# Designing a minibinder against a plasmid stabilization protein

The binder covers a mostly helical face of a plasmid stabilization protein from Pseudomonadota, along with the edge of a strand near its N-terminus. This surface mixes acidic and basic patches with nonpolar side chains, and the 80-residue binder lays two helices across it.

Target sequence: MRLVQWSNDALDDLEKQIVHIAMDNATAARQVAKRIRETGDALKEFATGRPGRVSGTYEKSVNRLPYIIVYALNDGDTVLTILRVVHTARNWPEDDWPER

Starting binder: DAEEELERLLRRALRIIEKLLNLIKKVIDDSDDHHHSSDDDHKDHDEDIEDLLEIIVDMLKIFLDQLEQIFRKYLKEKEQ

A model of the two together, with the target as the first chain:
């Protein structure tokens, strides 16, 4: 079992992203919040991210959404810290954006 | 310090919840051009309110997980 914790920066990222989306599209914001939470929760059992752009970090794509969770492993891989939640800056096709 | 981490987490949770509640209030206020009865409310407003409430639920789940981590640290400190 692995401890997963959220850095203050990651919680700030999450707040800004979710509130920003929710101002214009509550349904999209709900999907984003749900999938980010589920992705972070899954990291407790399996740290399935790829080596990140910054040395010492890993990146886990949030399924079917333009977001990446950036994390690090500490204390002999017993603690996983979510460092950032970032938008990939992709042109996401509207047909792939979840409506419901 | 576990107490400091807890206070910071709670302040953040309250801030996010307040922002989402303000958005819900705006949805309710936008429907105010109808009479006070809720029987004429549009489904679009109800869906938006439901979605905003679900966002609050998901955010609370993240905060509860983080609260658990702070509590685990506290218990381990007391075992010393």
């Amino acid at each position: 079992m692995r401890l997963v914790q959220w850095s203050n920066d990651a919680l700030d990222d999450l707040e800004k992203q979710i509130v920003h989306i929710a101002m214009d599209n509550a349904t999209a914001a709900r999907q984003v919040a749900k999938r980010i939470r589920e992705t972070g929760d899954a990291l407790k059992e399996f740290a399935t991210g790829r080596p990140g752009r910054v040395s010492g970090t890993y990146e886990k794509s949030v399924n079917r959404l333009p977001y990446i969770i950036v994390y690090a492993l500490n204390d002999g891989d017993t603690v996983l810290t979510i460092l950032r939640v970032v938008h990939t800056a992709r042109n996401w096709p509207e047909d792939d954006w979840p409506e419901r | 310090d576990a107490e400091e981490e807890l206070e910071r987490l709670l302040r953040r949770a309250l801030r996010i919840i307040e922002k989402l509640l303000n958005l819900i209030k705006k949805v309710i206020d936008d429907s105010d051009d109808h009479h006070h009865s809720s029987d004429d409310d549009h489904k679009d407003h109800d869906e938006d309110i439901e979605d905003l409430l679900e966002i609050i639920v998901d955010m609370l789940k993240i905060f509860l997980d983080q609260l658990e981590q702070i509590f685990r640290k506290y218990l381990k400190e007391k075992e010393q």

All structures and binding outcomes here are computed, not measured.

Binder helix 1 runs past target D12 and E15 toward M23. Binder helix 2 crosses target A26, R30 and R37 and reaches the strand at W6. Each trial changes the baseline, the best binder so far, which is initially the starting design.

## Trial 1: I16H/K19H/K61Y

In helix 1, I16 rests against target E15, while K19 forms a salt bridge with it and touches target V19. In helix 2, K61 lies against the like-charged target R37. Applied to this binder, I16H/K19H/K61Y yields a much looser predicted complex.

Both histidines hydrogen-bond to target E15, and Y61 stays against target R37. A mostly neutral histidine may be a poor substitute for lysine's charge pairing, though the three changes cannot be separated.

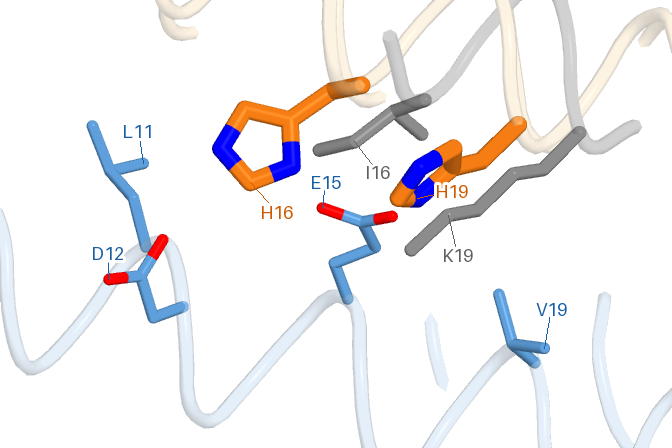
Binder changes I16H and K19H near target L11, D12, E15 and V19, with old side chains gray, new ones orange and target residues blue. Each close-up shows one of several predicted models, with close polar atoms joined by dashes; the discussion ignores those that don't recur across predictions.

## Trial 2: L9Y/R15L/E54S

Binder L9 grazes target L11, R15 forms salt bridges with target D12 and E15, and E54 leans on target R30. Versus the baseline, L9Y/R15L/E54S is predicted to bind far worse.

Y9 settles against target L11 and S54 still touches target R30, but L15 makes no lasting contact. Removing a positive charge from the target's acidic patch is a plausible cost.

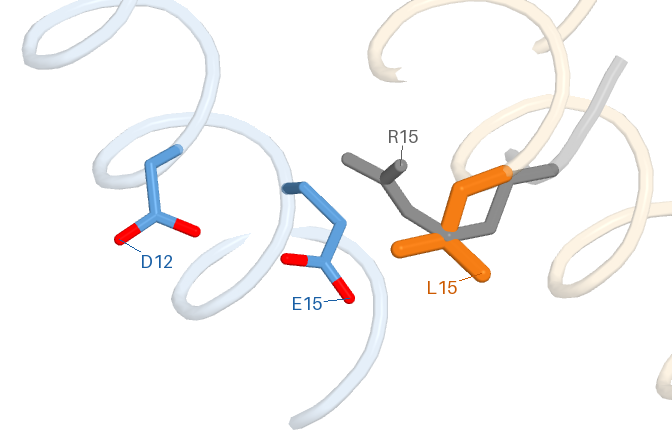
Binder change R15L beside target D12 and E15.

## Trial 3: L52Y/I62F

In helix 2, L52 touches target A26, and I62 sits against target W6 and R37. Introducing L52Y/I62F is expected to lower binding sharply.

Y52 hydrogen-bonds to the backbone of target A22, and F62 additionally reaches target L11. However, binder M59 loses target L14, and binder D58 no longer nestles against target K34 and R37. The larger rings may prop the helix away from the surface.

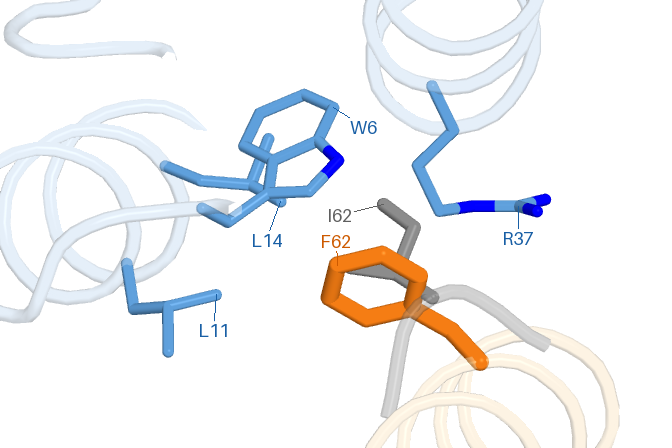
Binder change I62F among target W6, L11, L14 and R37.

## Trial 4: R12L/D51T

Binder R12 touches target L11, hydrogen-bonds to N8 and pairs with D12. Binder D51 lies over target A26, with a hydrogen bond to T27 and a salt bridge to R30. In this model, R12L/D51T appears to leave the binder much worse at binding the target.

L12 still touches target N8 and L11, and T51 touches target A26 and R30, but their polar links are gone. Binder E54 picks up a salt bridge to target R30, which seemingly cannot make up for the loss.

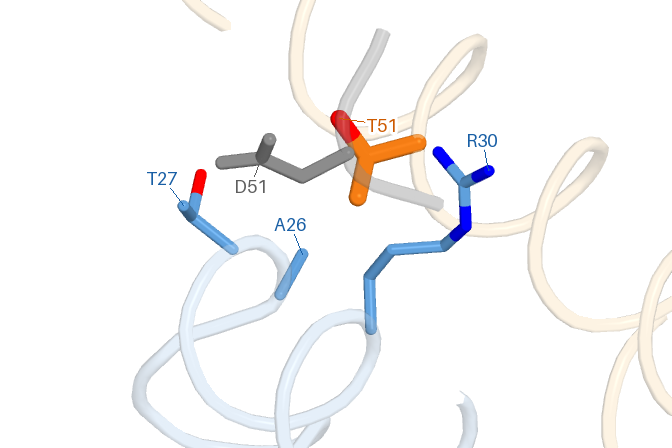
Binder change D51T beside target A26, T27 and R30.

## Trial 5: R15M/I16K/I55M

Binder R15 pairs with target D12 and E15, I16 touches target E15, and I55 rests on target A29 and R30. The predicted effect of R15M/I16K/I55M is that binding gets weaker.

M15 has no stable contact, K16 forms a salt bridge with target D12, and M55 extends to target I18. Moving the positive charge one position along may not replace what arginine provides.

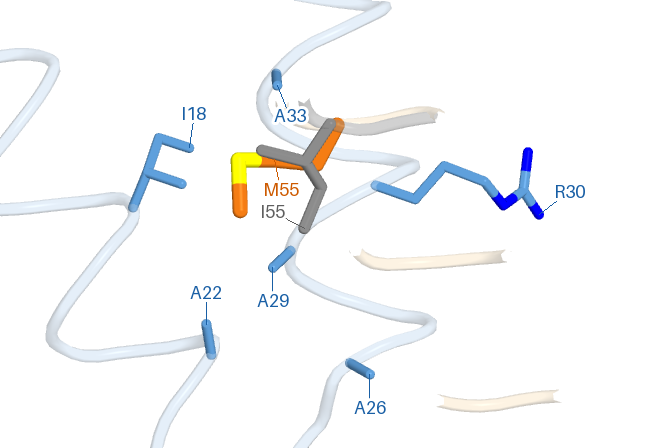
Binder change I55M among target I18, A22, A26, A29, R30 and A33.

## Trial 6: R15Y/D58F

Binder R15 bridges the target's acidic pair, while D58 touches target K34 and forms a salt bridge with target R37. Versus the baseline, the R15Y/D58F variant is modelled as a far weaker binder.

Y15 only brushes target E15, and F58 lies against target A33 and K34. Both helices lose charge pairing, and a ring at binder position 58 may be too bulky. Every replacement of binder R15 so far accompanies a predicted decline.

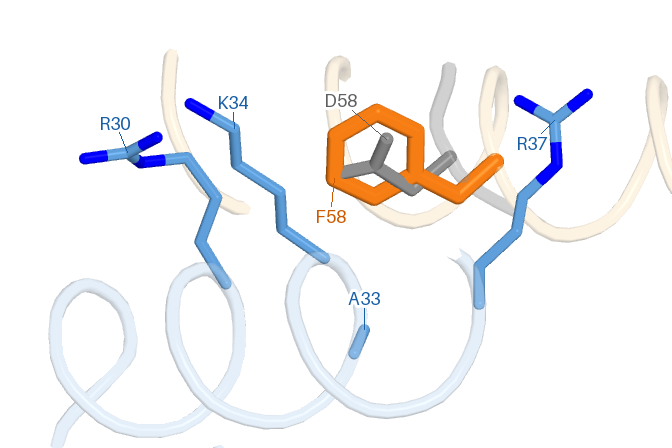
Binder change D58F near target R30, A33, K34 and R37.

## Trial 7: K61T/R72A

In helix 2, K61 sits against target R37, and R72 skims target L3. K61T/R72A yields a binder predicted to be about equivalent to the baseline, and is not carried forward.

T61 keeps the contact with target R37 without the like charge, and A72 makes no regular contact. Neither long basic side chain seems essential, and relieving the apparent repulsion brings no evident gain.

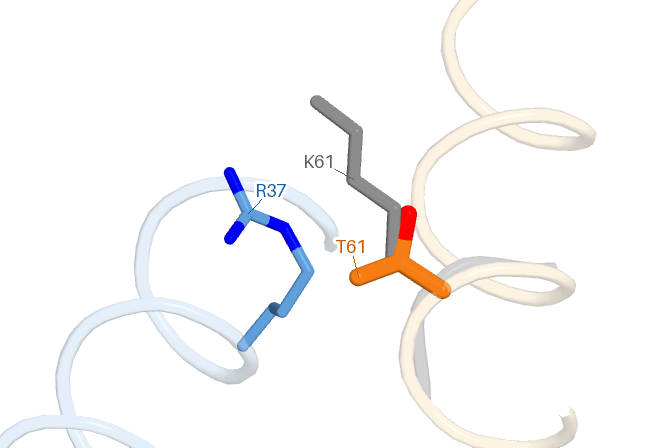
Binder change K61T beside target R37.

## Trial 8: I16L/I62T

Binder I16 touches target E15, and I62 lies against target W6 and R37. Versus the baseline, I16L/I62T binds far worse in the prediction.

L16 keeps the same contact. T62 touches target W6 and hydrogen-bonds to R37, while binder D58 loses its snug fit against target K34 and R37. Together with trial 3, this suggests that position 62 suits a medium-sized nonpolar residue, although I16L may contribute.

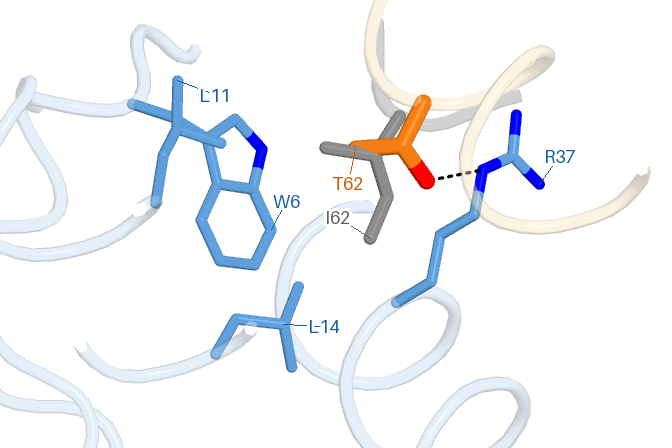
Binder change I62T among target W6, L11, L14 and R37.

## Trial 9: K19N/K61D/I62F

Binder K19 pairs with target E15 and touches V19, K61 borders target R37, and I62 contacts target W6 and R37. Introducing K19N/K61D/I62F is predicted to lower binding greatly.

D61 forms a salt bridge with target R37, but N19 only grazes its former partners. F62 again reaches target L11, and binder D58 again loses close packing. The new charge pair probably cannot offset crowding at position 62, the lost lysine bridge, or both.

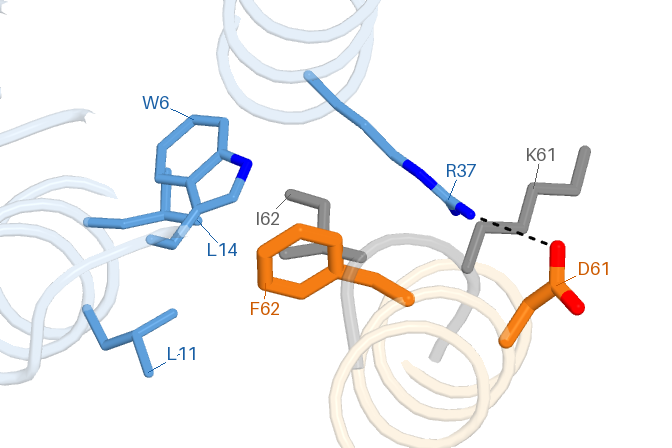
Binder changes I62F and K61D with target W6, L11, L14 and R37.

## Trial 10: I16K/Q69F

Binder I16 rests on target E15, while Q69 lightly touches target L3 and V4 on the strand. In this model, I16K/Q69F appears to leave the binder far worse at binding.

F69 lies against target L3, Q5 and V79. K16 pairs with target D12, but binder R15 loses its salt bridges to target D12 and E15. The added lysine may compete with its neighbor for the acidic patch instead of reinforcing it.

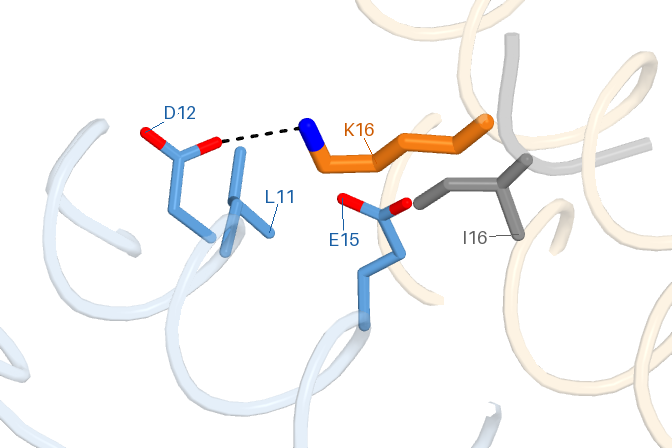
Binder change I16K near target L11, D12 and E15.

## Trial 11: D48Y/K61F

In helix 2, D48 touches target A26, and K61 touches target R37. The predicted effect of D48Y/K61F is weaker binding.

Each aromatic ring keeps the old partner and finds no new one. The contacts do not explain the decline.

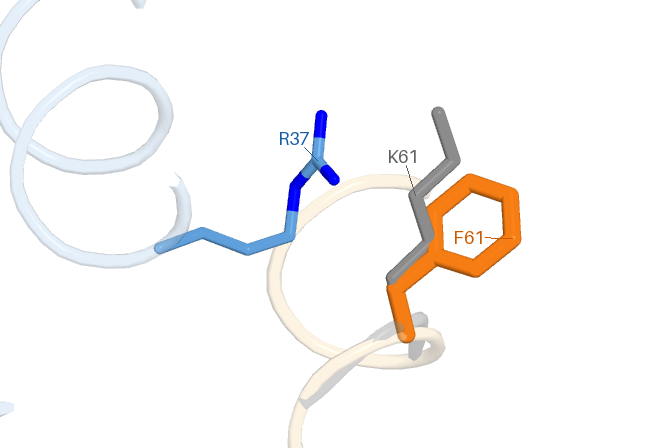
Binder change K61F beside target R37.

## Trial 12: L23I/D51N

Binder L23 covers target A22 and M23. Binder D51 hydrogen-bonds to target T27 and pairs with R30. The L23I/D51N variant is expected to be about as good a binder as the baseline, which stays in place.

I23 keeps the same nonpolar contacts. N51 gives up the salt bridge but retains the hydrogen bond to target T27. T51 in trial 4 loses both, so the hydrogen bond may matter more than the charge, though that trial also replaces binder R12.

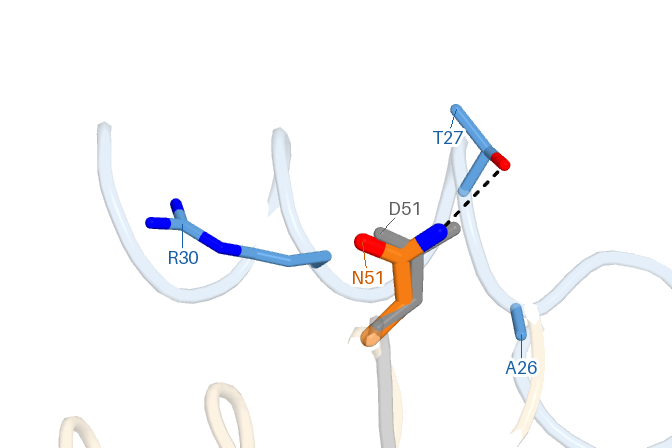
Binder change D51N beside target A26, T27 and R30.

## Trial 13: L23G/D65L

Binder L23 lies against target A22 and M23, while D65 pairs with target K44 near the like-charged D41. Applied to this binder, L23G/D65L yields a looser predicted complex.

G23 no longer contacts the target, and L65 merely brushes target D41. Lost nonpolar contact and a lost salt bridge could each contribute, and glycine may also destabilize helix 1.

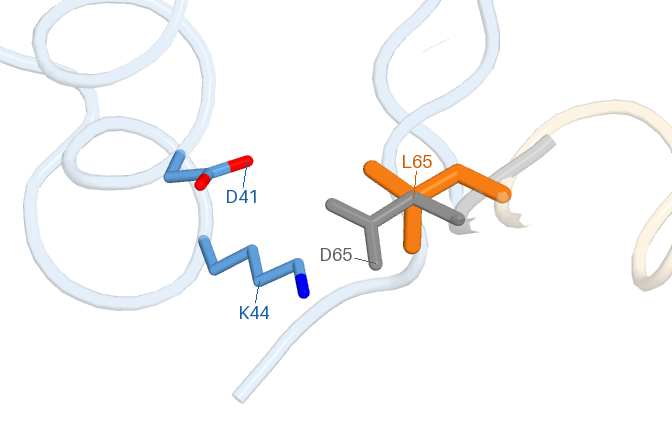
Binder change D65L near target D41 and K44.

## Trial 14: I16V/M59L/E68G

Binder I16 touches target E15, M59 touches target L14, and E68 has no consistent partner. Versus the baseline, I16V/M59L/E68G is predicted to bind better, and it becomes the new baseline.

V16 and L59 keep the same partners, and G68 stays out of contact. Binder Q69 gains a hydrogen bond to the backbone of target V4, but that also appears in several poorer variants. Binder R15 gives up target D12 while keeping E15. Compact side chains may fit more easily, although the contacts offer no clear explanation.

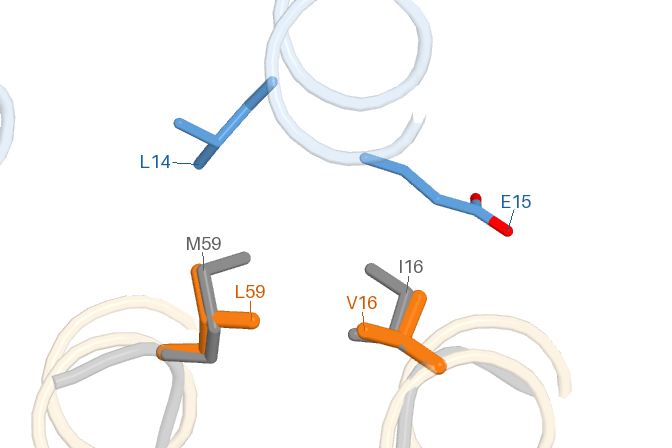
Binder changes I16V and M59L with target L14 and E15.

## Trial 15: R12E/L20D/D65Q

In the new baseline, R12 touches target L11 and pairs with D12 and E15. Binder L20 grazes target A22, and D65 pairs with target K44. Introducing R12E/L20D/D65Q is expected to lower binding severely.

The model finds no reliable placement for this binder, so new contacts cannot be described. E12 would plausibly repel the target's acidic patch, D20 puts charge at a nonpolar position, and Q65 cannot form a salt bridge.

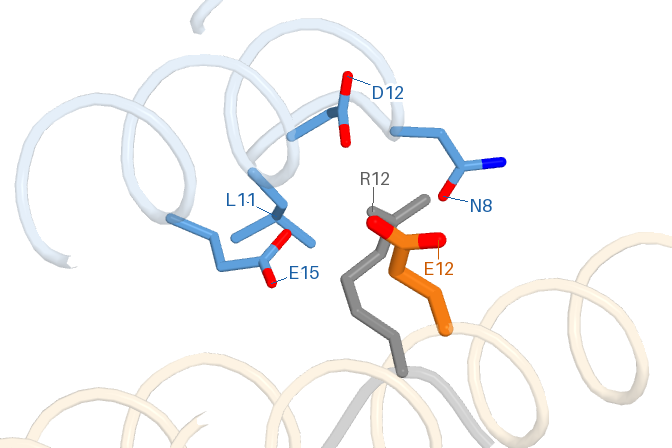
Binder change R12E with target N8, L11, D12 and E15.

## Trial 16: I55T/D58S

Binder I55 rests on target A29 and R30. Binder D58 touches target A33 and K34 and pairs with R37. In this model, I55T/D58S appears to leave the binder better at binding the target, and both changes are kept.

T55 touches target A29 and hydrogen-bonds to the backbone of R30. S58 touches only target A33, giving up the salt bridge. Nearby, binder L59 gains contact with target I18, binder I62 with target L14, and binder F63 with target L11. Smaller side chains probably let helix 2 settle closer to this nonpolar patch, consistent with the poorer predictions for variants carrying the bulkier M55 or F58.

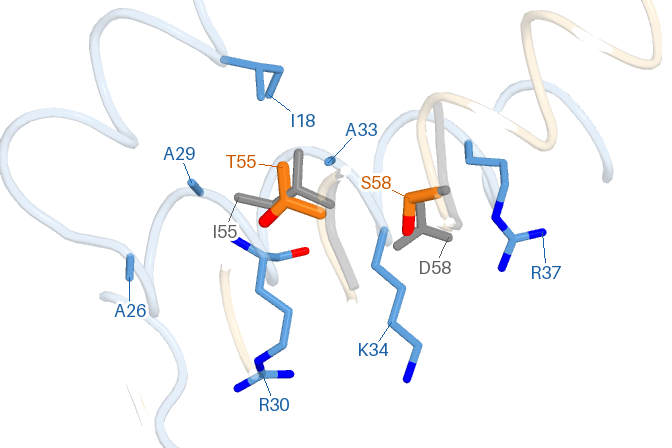
Binder changes I55T and D58S among target I18, A26, A29, R30, A33, K34 and R37.

## The resulting binder

The best design overall carries I16V/I55T/D58S/M59L/E68G. It is predicted to bind better than the starting design, and its interface is modelled with confidence.

Final binder: DAEEELERLLRRALRVIEKLLNLIKKVIDDSDDHHHSSDDDHKDHDEDIEDLLETIVSLLKIFLDQLGQIFRKYLKEKEQ

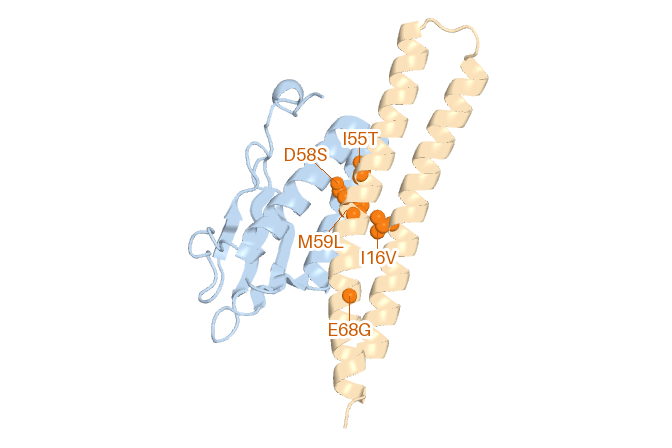
The whole final complex, with the target pale blue, the binder pale orange and side chains that differ from the start shown as orange spheres.

## What the target wants from a binder

Every trial combines changes, so preferences at single positions are inferences. On helix 1, the predictions favor basic residues at binder positions 12, 15 and 19, facing target D12 and E15. They also favor a compact valine at 16, and leucine or isoleucine at 23 against target A22 and M23.

On helix 2, they favor aspartate or asparagine at 51 to hydrogen-bond with target T27, and small polar residues at 55 and 58 over target A29 and A33. Binder L59, I62 and F63 cover the nonpolar patch of target W6, L11, L14 and I18. Beyond it, binder D65 pairs with target K44, while Q66 and Q69 hydrogen-bond to the backbone of the target's strand.

The predictions disfavor removing or reversing helix 1's positive charges, adding lysine at binder position 16, placing aromatic rings at 58, 61 or 62, and shrinking 62 to threonine or 23 to glycine. Overall, they favor charge pairing along helix 1 and a close, uncrowded fit along helix 2, even at the cost of the salt bridge to target R37.